A phenylalanine stands out from a loop of our target, a STAS-like domain-containing protein from Gammaproteobacteria. Around it lie glycine-rich loops and helices bearing several arginines, and facing it is a nanobody.

The target sequence: MMSITIDVASKFSPLPFGRYLTDGGNSGTRFREEVLKQALLESDEQITLDFSNVSIGVGSSFLEEAFGGLVRQGFKAEDILKRVKVTGGMSAYNSQVIRFVERAKLQYSKEQHATNC

The starting nanobody: DVQLVESGGGLVQPGGSLRLSCAASGRTFSIYVEGWFRQAPGKEREFIGAISLSSGSTYYALSEKGRFTISRDNSKNTLYLQMNSLRPEDTAVYYCAAIADGADDEIDRDYWGQGTLVTVSS

Modelled complex:
């Protein structure tokens, strides 16, 4: 199994903060679009995101926008959870990512089953 | 349910100093990180520094270390940015931001103030 490790601090920012692009250049949306989605689309490799060198940690809004946002864009939750692992930083990050992907999956499924009636 | 209001901006000459304030109100006990950002016209919003309310530790963007100091008065729920040796390139709208536990979900919330303008010009 091939895998890659992405040092979030050096590849993105030591100071991730915020959810939306208007929150600044280190937001969860920017991370999703420029780092996470790129890595997922460029190969089938397993991806480890390493938060060890992030200075103040990340808020759950950052993680939800990055990972829940993939599901809202149509990425399969099962593929994300199989391919992406989170390490370093706080031990809770990996379980938060799992919860946010599962939560977004449930919301996406409800929207797919809802009709315009 | 957290409101942030910046104040203290204004016109200052190069080499001068200003202290910005950010008063927090509402559900302030849930805040655990606060920070300062700035945005010059036509540029992306830029991180200046932050404070962890749990540890009291401060963190600064490398380019601003030494001229700017972040502090907090916990009894007033007020974050400060002391800016010294100001230069024309420090001209920007300055924002404070906070991360707080959400009231109804498992997701932290990001809160932003409206900003205060600092103009450094002779």
């Amino acid at each position: 199994m091939m895998s890659i490790t992405i040092d979030v601090a050096s590849k993105f920012s030591p100071l991730p903060f915020g959810r939306y692009l208007t929150d600044g250049g280190n937001s969860g949306t920017r991370f999703r679009e420029e780092v996470l989605k790129q890595a997922l689309l460029e190969s089938d490799e397993q991806i480890t995101l390493d938060f060890s060198n992030v200075s103040i940690g990340v808020g759950s809004s950052f993680l939800e926008e990055a990972f829940g946002g993939l599901v809202r864009q149509g990425f399969k939750a099962e593929d994300i959870l199989k391919r992406v692992k989170v390490t370093g930083g706080m031990s809770a990050y990996n379980s938060q990512v799992i919860r946010f992907v599962e939560r977004a999956k449930l919301q996406y499924s409800k929207e797919q089953h809802a009709t315009n009636c | 349910d957290v409101q942030l209001v910046e104040s203290g901006g204004g016109l200052v000459q190069p080499g001068g100093s200003l202290r910005l304030s950010c008063a927090a109100s509402g559900r302030t006990f849930s805040i655990y990180v606060e920070g300062w950002f700035r945005q010059a016209p036509g540029k992306e919003r830029e991180f200046i520094g932050a404070i962890s309310l749990s540890s009291g530790s401060t963190y600064y963007a490398l380019s601003e270390k030494g001229r700017f100091t972040i502090s907090r008065d916990n009894s007033k729920n007020t974050l400060y940015l002391q800016m010294n040796s100001l230069r024309p390139e420090d001209t920007a709208v300055y924002y404070c931001a906070a991360i707080a536990d959400g009231a109804d979900d498992e997701i932290d919330r990001d809160y932003w103030g409206q900003g205060t303008l600092v103009t450094v010009s002779s």

Every structure and binding effect here is a model's prediction, not an experimental finding. Numbering runs sequentially along each chain rather than by an antibody scheme.

That phenylalanine, Phe17, starts out cradled by the nanobody's framework residues Phe37 and Trp112 and its CDR3 residues Ala97 and Ile99. Binder Val33 and Tyr59 rest on target Ile56, and binder Glu44 pairs with target Arg30. Each candidate is made from the best design so far, the incumbent, and judged against it.

With Val33 to Thr in CDR1 and Gly102 to Pro in CDR3, the modelled complex seems more tightly bound. Thr33 gives up the valine's contact with target Ile56. Where the glycine had no lasting partner, Pro102 lies against target Met90 and Tyr93, and its backbone hydrogen-bonds to target Gln96. Proline may stiffen the loop while adding nonpolar surface, though neither swap is tested alone. Both carry forward.

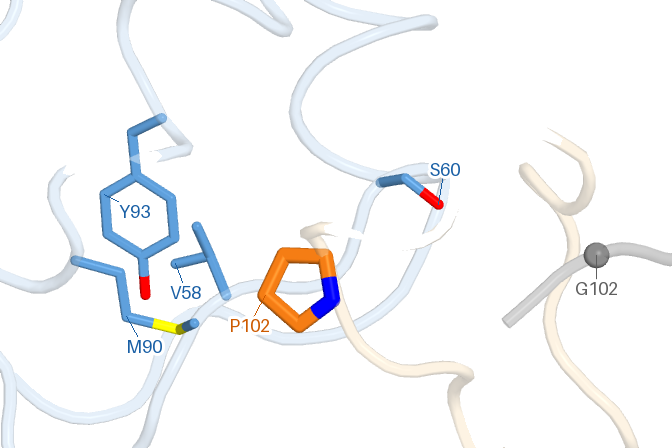
Gly102 to Pro near target Met90 and Tyr93, with the old binder laid onto the new pose, the old side chain gray, the new one orange and target residues blue. Dashes in these pictures mark polar contacts in a single prediction; the text follows the consensus of the predictions, so the two can differ.

Predicted binding with Ile99 to Thr and Asp110 to Tyr, both in CDR3, worsens sharply. In the incumbent, Ile99 covers target Phe17 and Gly59, and Asp110 hydrogen-bonds to target Ser61. The candidate cannot be placed reliably on the target, so there are no new contacts to interpret.

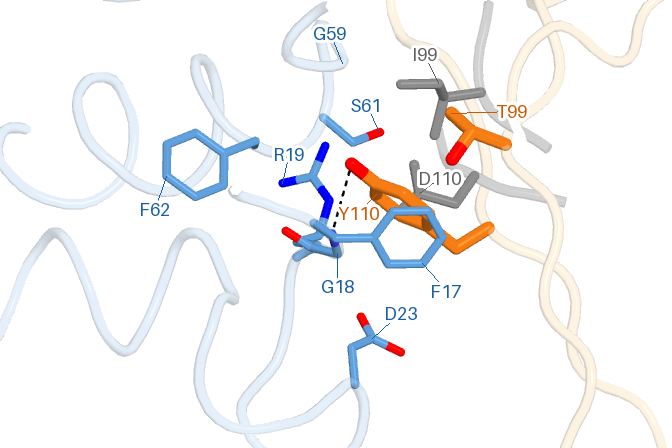
Ile99 to Thr and Asp110 to Tyr, with target Phe17, Asp23, Gly59 and Ser61.

Next come Tyr32 to Phe in CDR1 and Ala97 to Lys in CDR3, and computed affinity falls. Phe32 keeps target Met90 but loses Gly57. Lys97 still meets target Phe17 and adds a salt bridge to Asp23, while binder Arg45 leaves that aspartate. Burying a long, charged side chain beside the ring may cost more than the bridge returns, but either swap could be responsible.

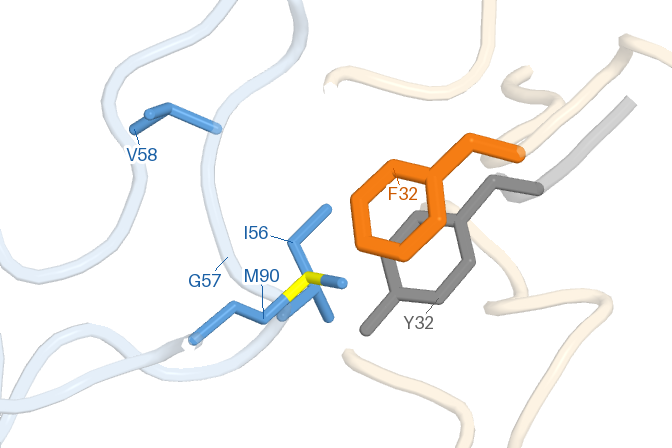
Tyr32 to Phe, with target Ile56, Gly57, Val58 and Met90.

If Tyr32 to Phe is instead paired with Arg109 to Leu in CDR3, the prediction is much weaker binding. Phe32 slips off target Gly57 and Met90, and Leu109 loses the arginine's faint touch on target Ser61. Backbone hydrogen bonds from CDR3 to target Arg19 and Arg99 also go. Both candidates with Phe32 fare worse, which suggests, without proving, that the tyrosine hydroxyl is useful.

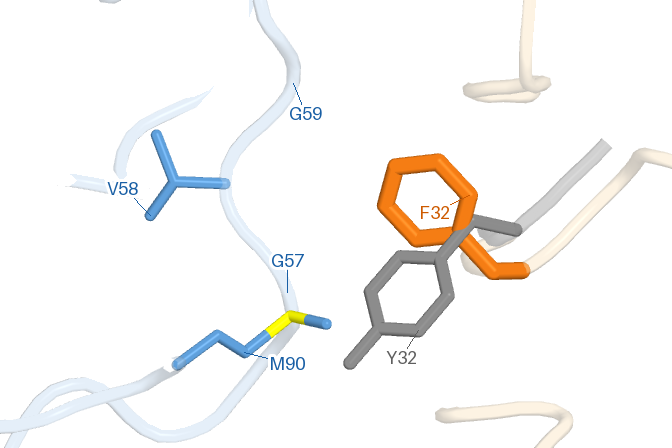
Tyr32 to Phe, with target Gly57, Val58, Gly59 and Met90.

With Asp105 to Tyr and Asp110 to Ser in CDR3, the modelled complex seems far more loosely bound. These swaps remove the carboxylates that pair with target Arg99 and hydrogen-bond to target Ser61, respectively. Losing acidic groups against an arginine-rich surface is a plausible cause, but the new pose is too uncertain to check.

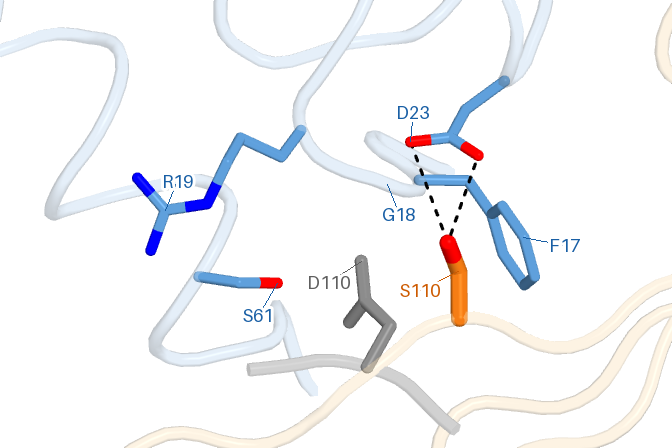
Asp110 to Ser, with target Arg19, Asp23 and Ser61.

Predicted binding with Glu34 to Met in CDR1 holds about level. Neither side chain engages the target steadily, which probably explains the indifference. Binder Tyr59 trades a hydrogen bond to the backbone of target Ser55 for contact with Pro14. The incumbent stays.

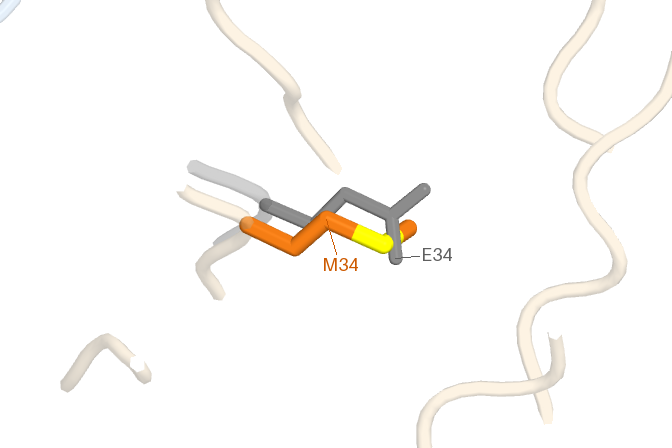
Glu34 to Met, with no target residue near enough to draw.

Then comes Ile99 to Gln, and computed affinity rises. Both side chains lie against target Phe17 and Gly59, so that packing does not explain the gain. Glutamine may suit a spot where its methylenes can meet the ring while its amide faces polar loop backbone. This candidate becomes the incumbent.

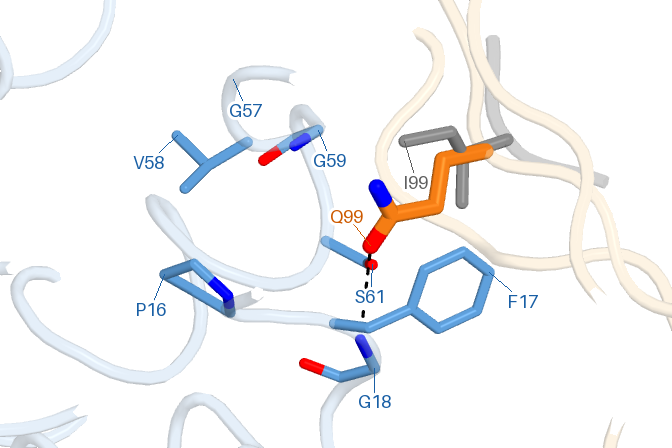
Ile99 to Gln, with target Phe17, Gly18 and Gly59.

If Ala103 to Ser is introduced in CDR3, binding is expected to stay much the same. The alanine only grazes target Ala92 and Gln96, and the serine only Ala92. The added hydroxyl apparently finds little to do, and the swap is not kept.

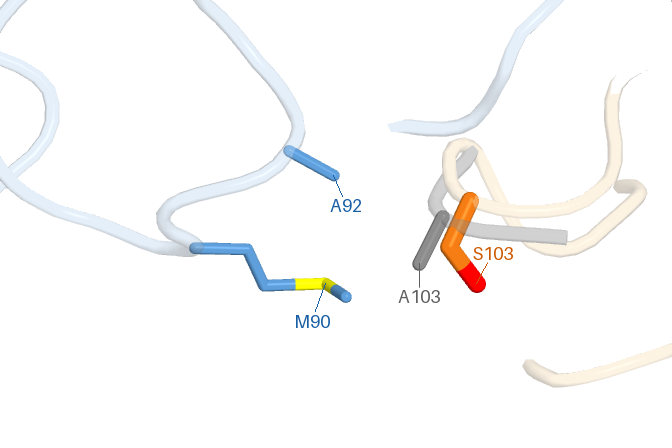
Ala103 to Ser, with target Met90 and Ala92.

With Asp101 to Ile and Glu106 to Asp in CDR3, the modelled complex seems tighter. Ile101 settles on target Met90, which the aspartate merely brushed. Glu106 had no stable partner, whereas Asp106 forms a salt bridge with target Arg99 and a backbone hydrogen bond to Arg103. The loop readjusts too: binder Ala100 bonds to target Ser60, backbone to backbone, and binder Pro102 exchanges target Met90 for Leu63. Nonpolar now meets nonpolar and acid meets base, so either swap could be helping. Both join the incumbent.

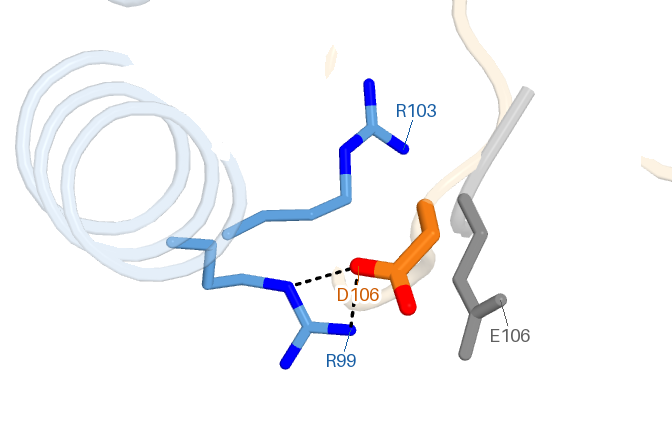
Glu106 to Asp, with target Arg99 and Arg103.

Predicted binding with Asp110 to Tyr, this time alone, worsens greatly. The aspartate sits near the like charge of target Asp23 but hydrogen-bonds to Ser61. Tyrosine abandons that bond to lie on target Phe17 and Gly18. Although new contacts appear elsewhere, binder Ala100 and Ile101 lose target Ser60 and Met90, suggesting that the bulky ring unseats the loop.

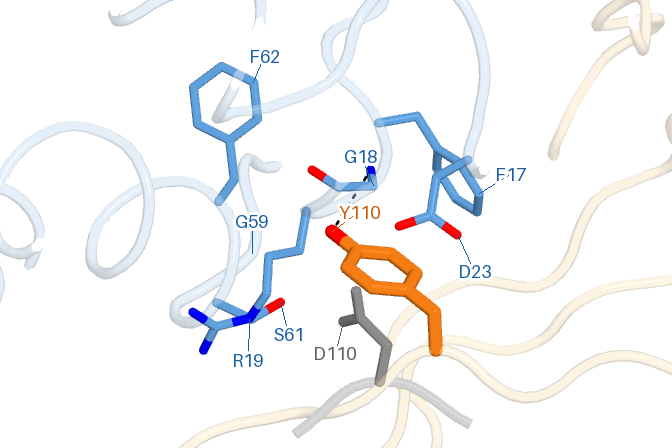
Asp110 to Tyr, with target Phe17, Gly18, Asp23 and Ser61.

For Ser52 to Phe and Tyr59 to Phe in CDR2, computed affinity drops. Position 52 goes from no regular contact to skimming target Gly57. Phe59 retains target Leu15 and Ser55 and adds Ile56. These contacts offer no clear reason for the loss.

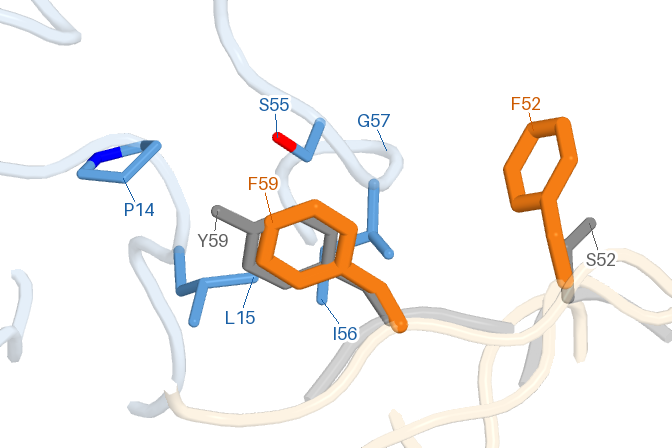
Ser52 to Phe and Tyr59 to Phe, with target Leu15, Ser55, Ile56 and Gly57.

If Thr33 to Leu and Gly35 to Phe go into CDR1, the prediction is weaker binding. The incumbent's Thr33 by now rests on target Ile56, and leucine extends that contact to Val58. Phe35 presses on target Leu15 and Phe17, where glycine hardly reached the ring. The extra bulk may crowd a face that already fits closely.

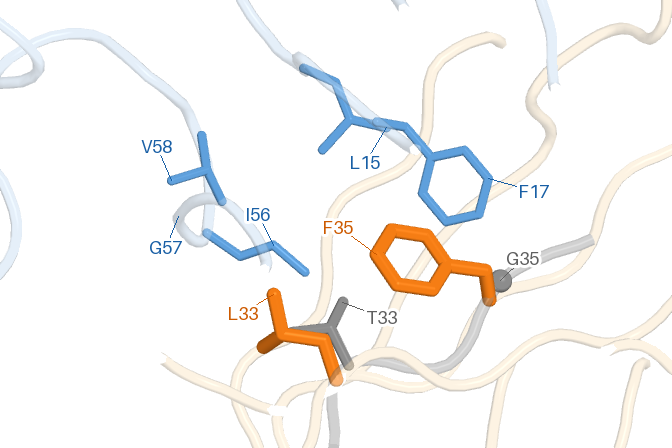
Thr33 to Leu and Gly35 to Phe, with target Leu15, Phe17, Ile56 and Val58.

With Gly35 to Asp and Asp105 to Glu, the modelled complex seems looser. Asp35 puts a charge against target Phe17, probably a poor exchange for water. Glu105 only brushes target Gln96 and Arg99, losing the backbone hydrogen bonds the aspartate made to them. CDR3 also lets go of target Met90 and Leu63. The effects of the swaps cannot be separated.

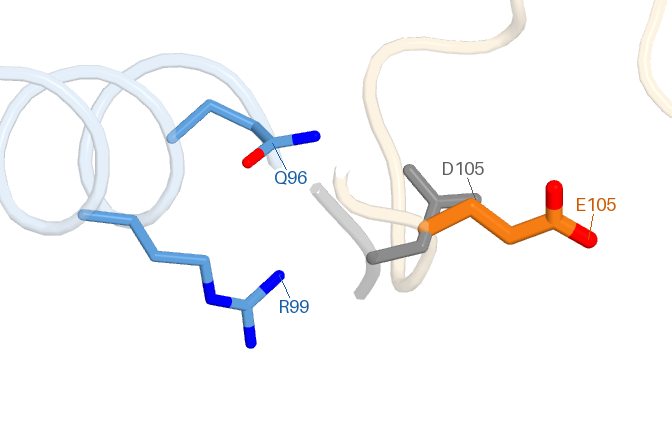
Asp105 to Glu, with target Gln96 and Arg99.

Predicted binding with Ser52 to Ile in CDR2 and Asp108 to Phe in CDR3 worsens steeply. Ile52 gains a contact with target Ile56. Asp108, however, had formed salt bridges with target Arg19 and Arg103 while nestling against Ser60, Glu64 and Phe100, and phenylalanine keeps only Phe100. The lost charge pairing is the likelier culprit, though this candidate does not isolate it.

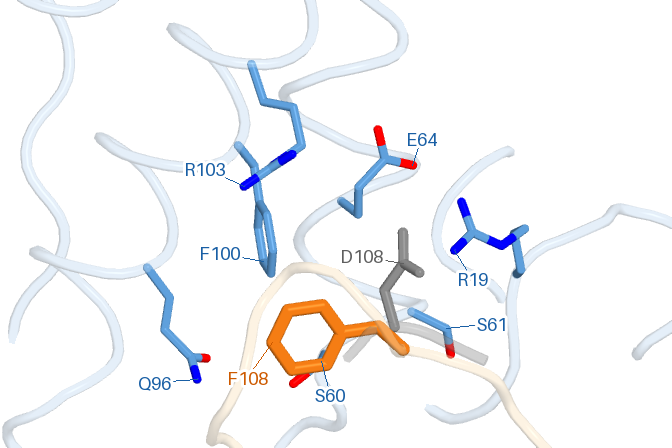
Asp108 to Phe, with target Arg19, Glu64, Phe100 and Arg103.

Next is Leu53 to Ile in CDR2, and computed affinity is about unchanged. Neither isomer makes lasting contact with the target, so moving the branch point presumably matters little. The incumbent keeps its leucine.

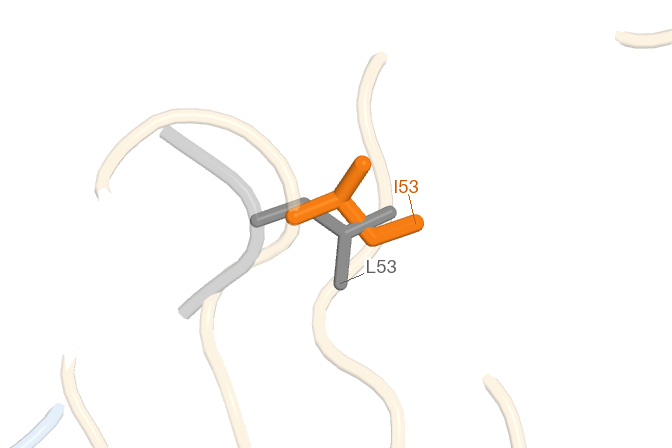
Leu53 to Ile, with no target residue close enough to show.

If Asp104 to Gln and Asp110 to Asn are introduced in CDR3, binding is expected to weaken. Gln104 reduces a salt bridge with target Arg99 to a glancing touch. Asn110 preserves the hydrogen bond to target Ser61 and removes the like charge beside Asp23, which looks harmless. That points toward position 104, although an acid at 110 may matter too.

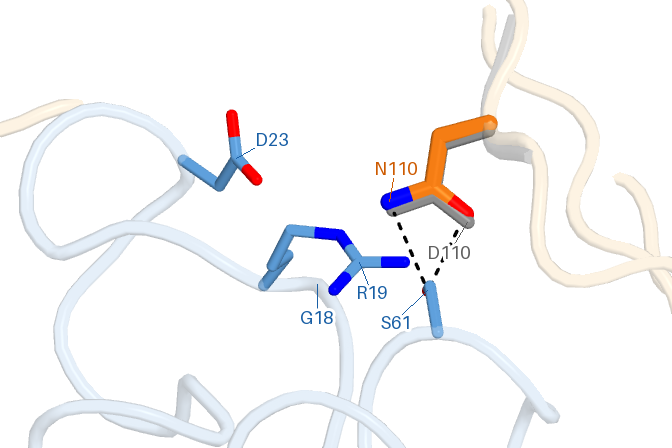
Asp110 to Asn, with target Gly18, Arg19, Asp23 and Ser61.

With Asp108 to Ser alone, the modelled complex seems much more loosely bound. Serine still hydrogen-bonds to target Arg19 and touches Glu64 and Phe100, but the salt bridges to Arg19 and Arg103 are gone. Since a small polar replacement fares badly, as did the candidate with a large aromatic one, the negative charge is probably what counts here.

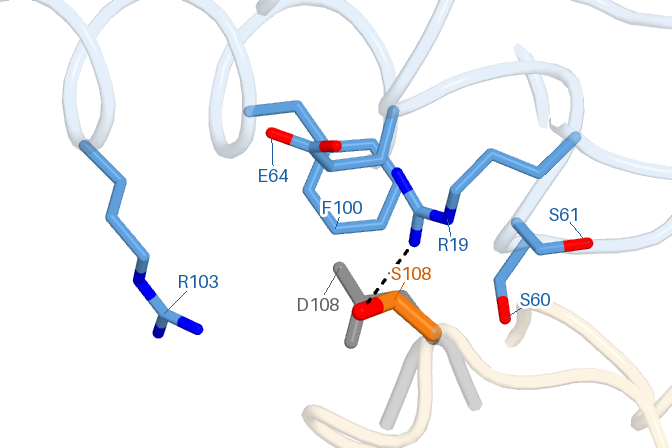
Asp108 to Ser, with target Arg19, Glu64, Phe100 and Arg103.

Predicted binding with Ser52 to Asp roughly holds. Neither residue has a steady partner on the target. Elsewhere, binder Asp106 gains a hydrogen bond to target Gln96 while binder Ile101 and Pro102 shed some packing, changes that may offset each other. The incumbent remains.

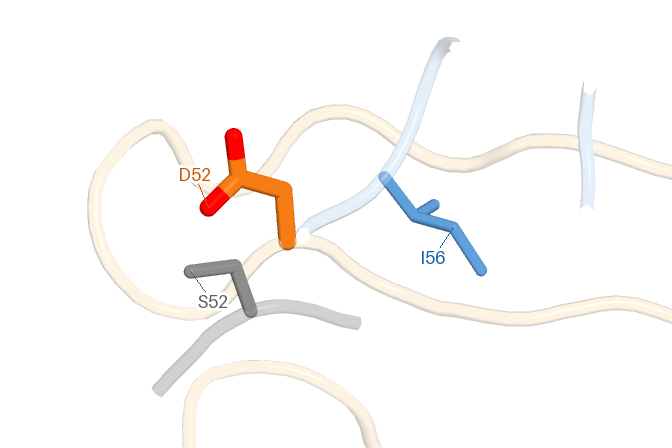
Ser52 to Asp, with target Ile56.

The best design overall therefore carries Val33 to Thr, Ile99 to Gln, Asp101 to Ile, Gly102 to Pro and Glu106 to Asp. It is predicted to bind far better than the starting nanobody, with moderate confidence in the modelled interface.

Its sequence: DVQLVESGGGLVQPGGSLRLSCAASGRTFSIYTEGWFRQAPGKEREFIGAISLSSGSTYYALSEKGRFTISRDNSKNTLYLQMNSLRPEDTAVYYCAAQAIPADDDIDRDYWGQGTLVTVSS

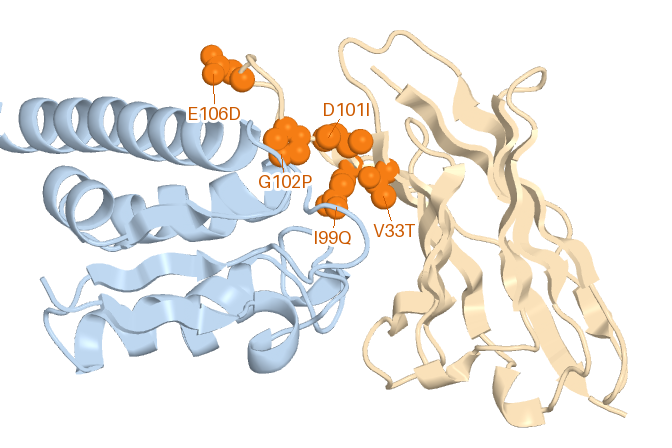
The whole final complex, with the target pale blue, the binder pale orange and the side chains that differ from the start as orange spheres.

What the predictions favor, first, is a close but uncrowded seat for target Phe17, built from binder Phe37, Phe47, Ala97 and Gln99. In the final model that glutamine also hydrogen-bonds to the backbone of target Gly18, which may be its advantage over isoleucine. Binder positions 35 and 97 seem best left small, and the tyrosines at 32 and 59 left in place, though the evidence comes from paired swaps.

Along CDR3, the predictions favor nonpolar Ile101 and Pro102 against target Met90, Leu63 and Tyr93, followed by aspartates facing the target's arginines. The case is clearest for binder Asp108, between target Arg19 and Arg103, while binder Asp104 to Asp106 gather around target Arg99. Binder position 110 appears to need a compact hydrogen-bonding partner for target Ser61, with aspartate the best supported. The things to avoid are removing those acids, even where a like charge sits nearby, and adding bulk or charge against target Phe17 merely because it makes more contact.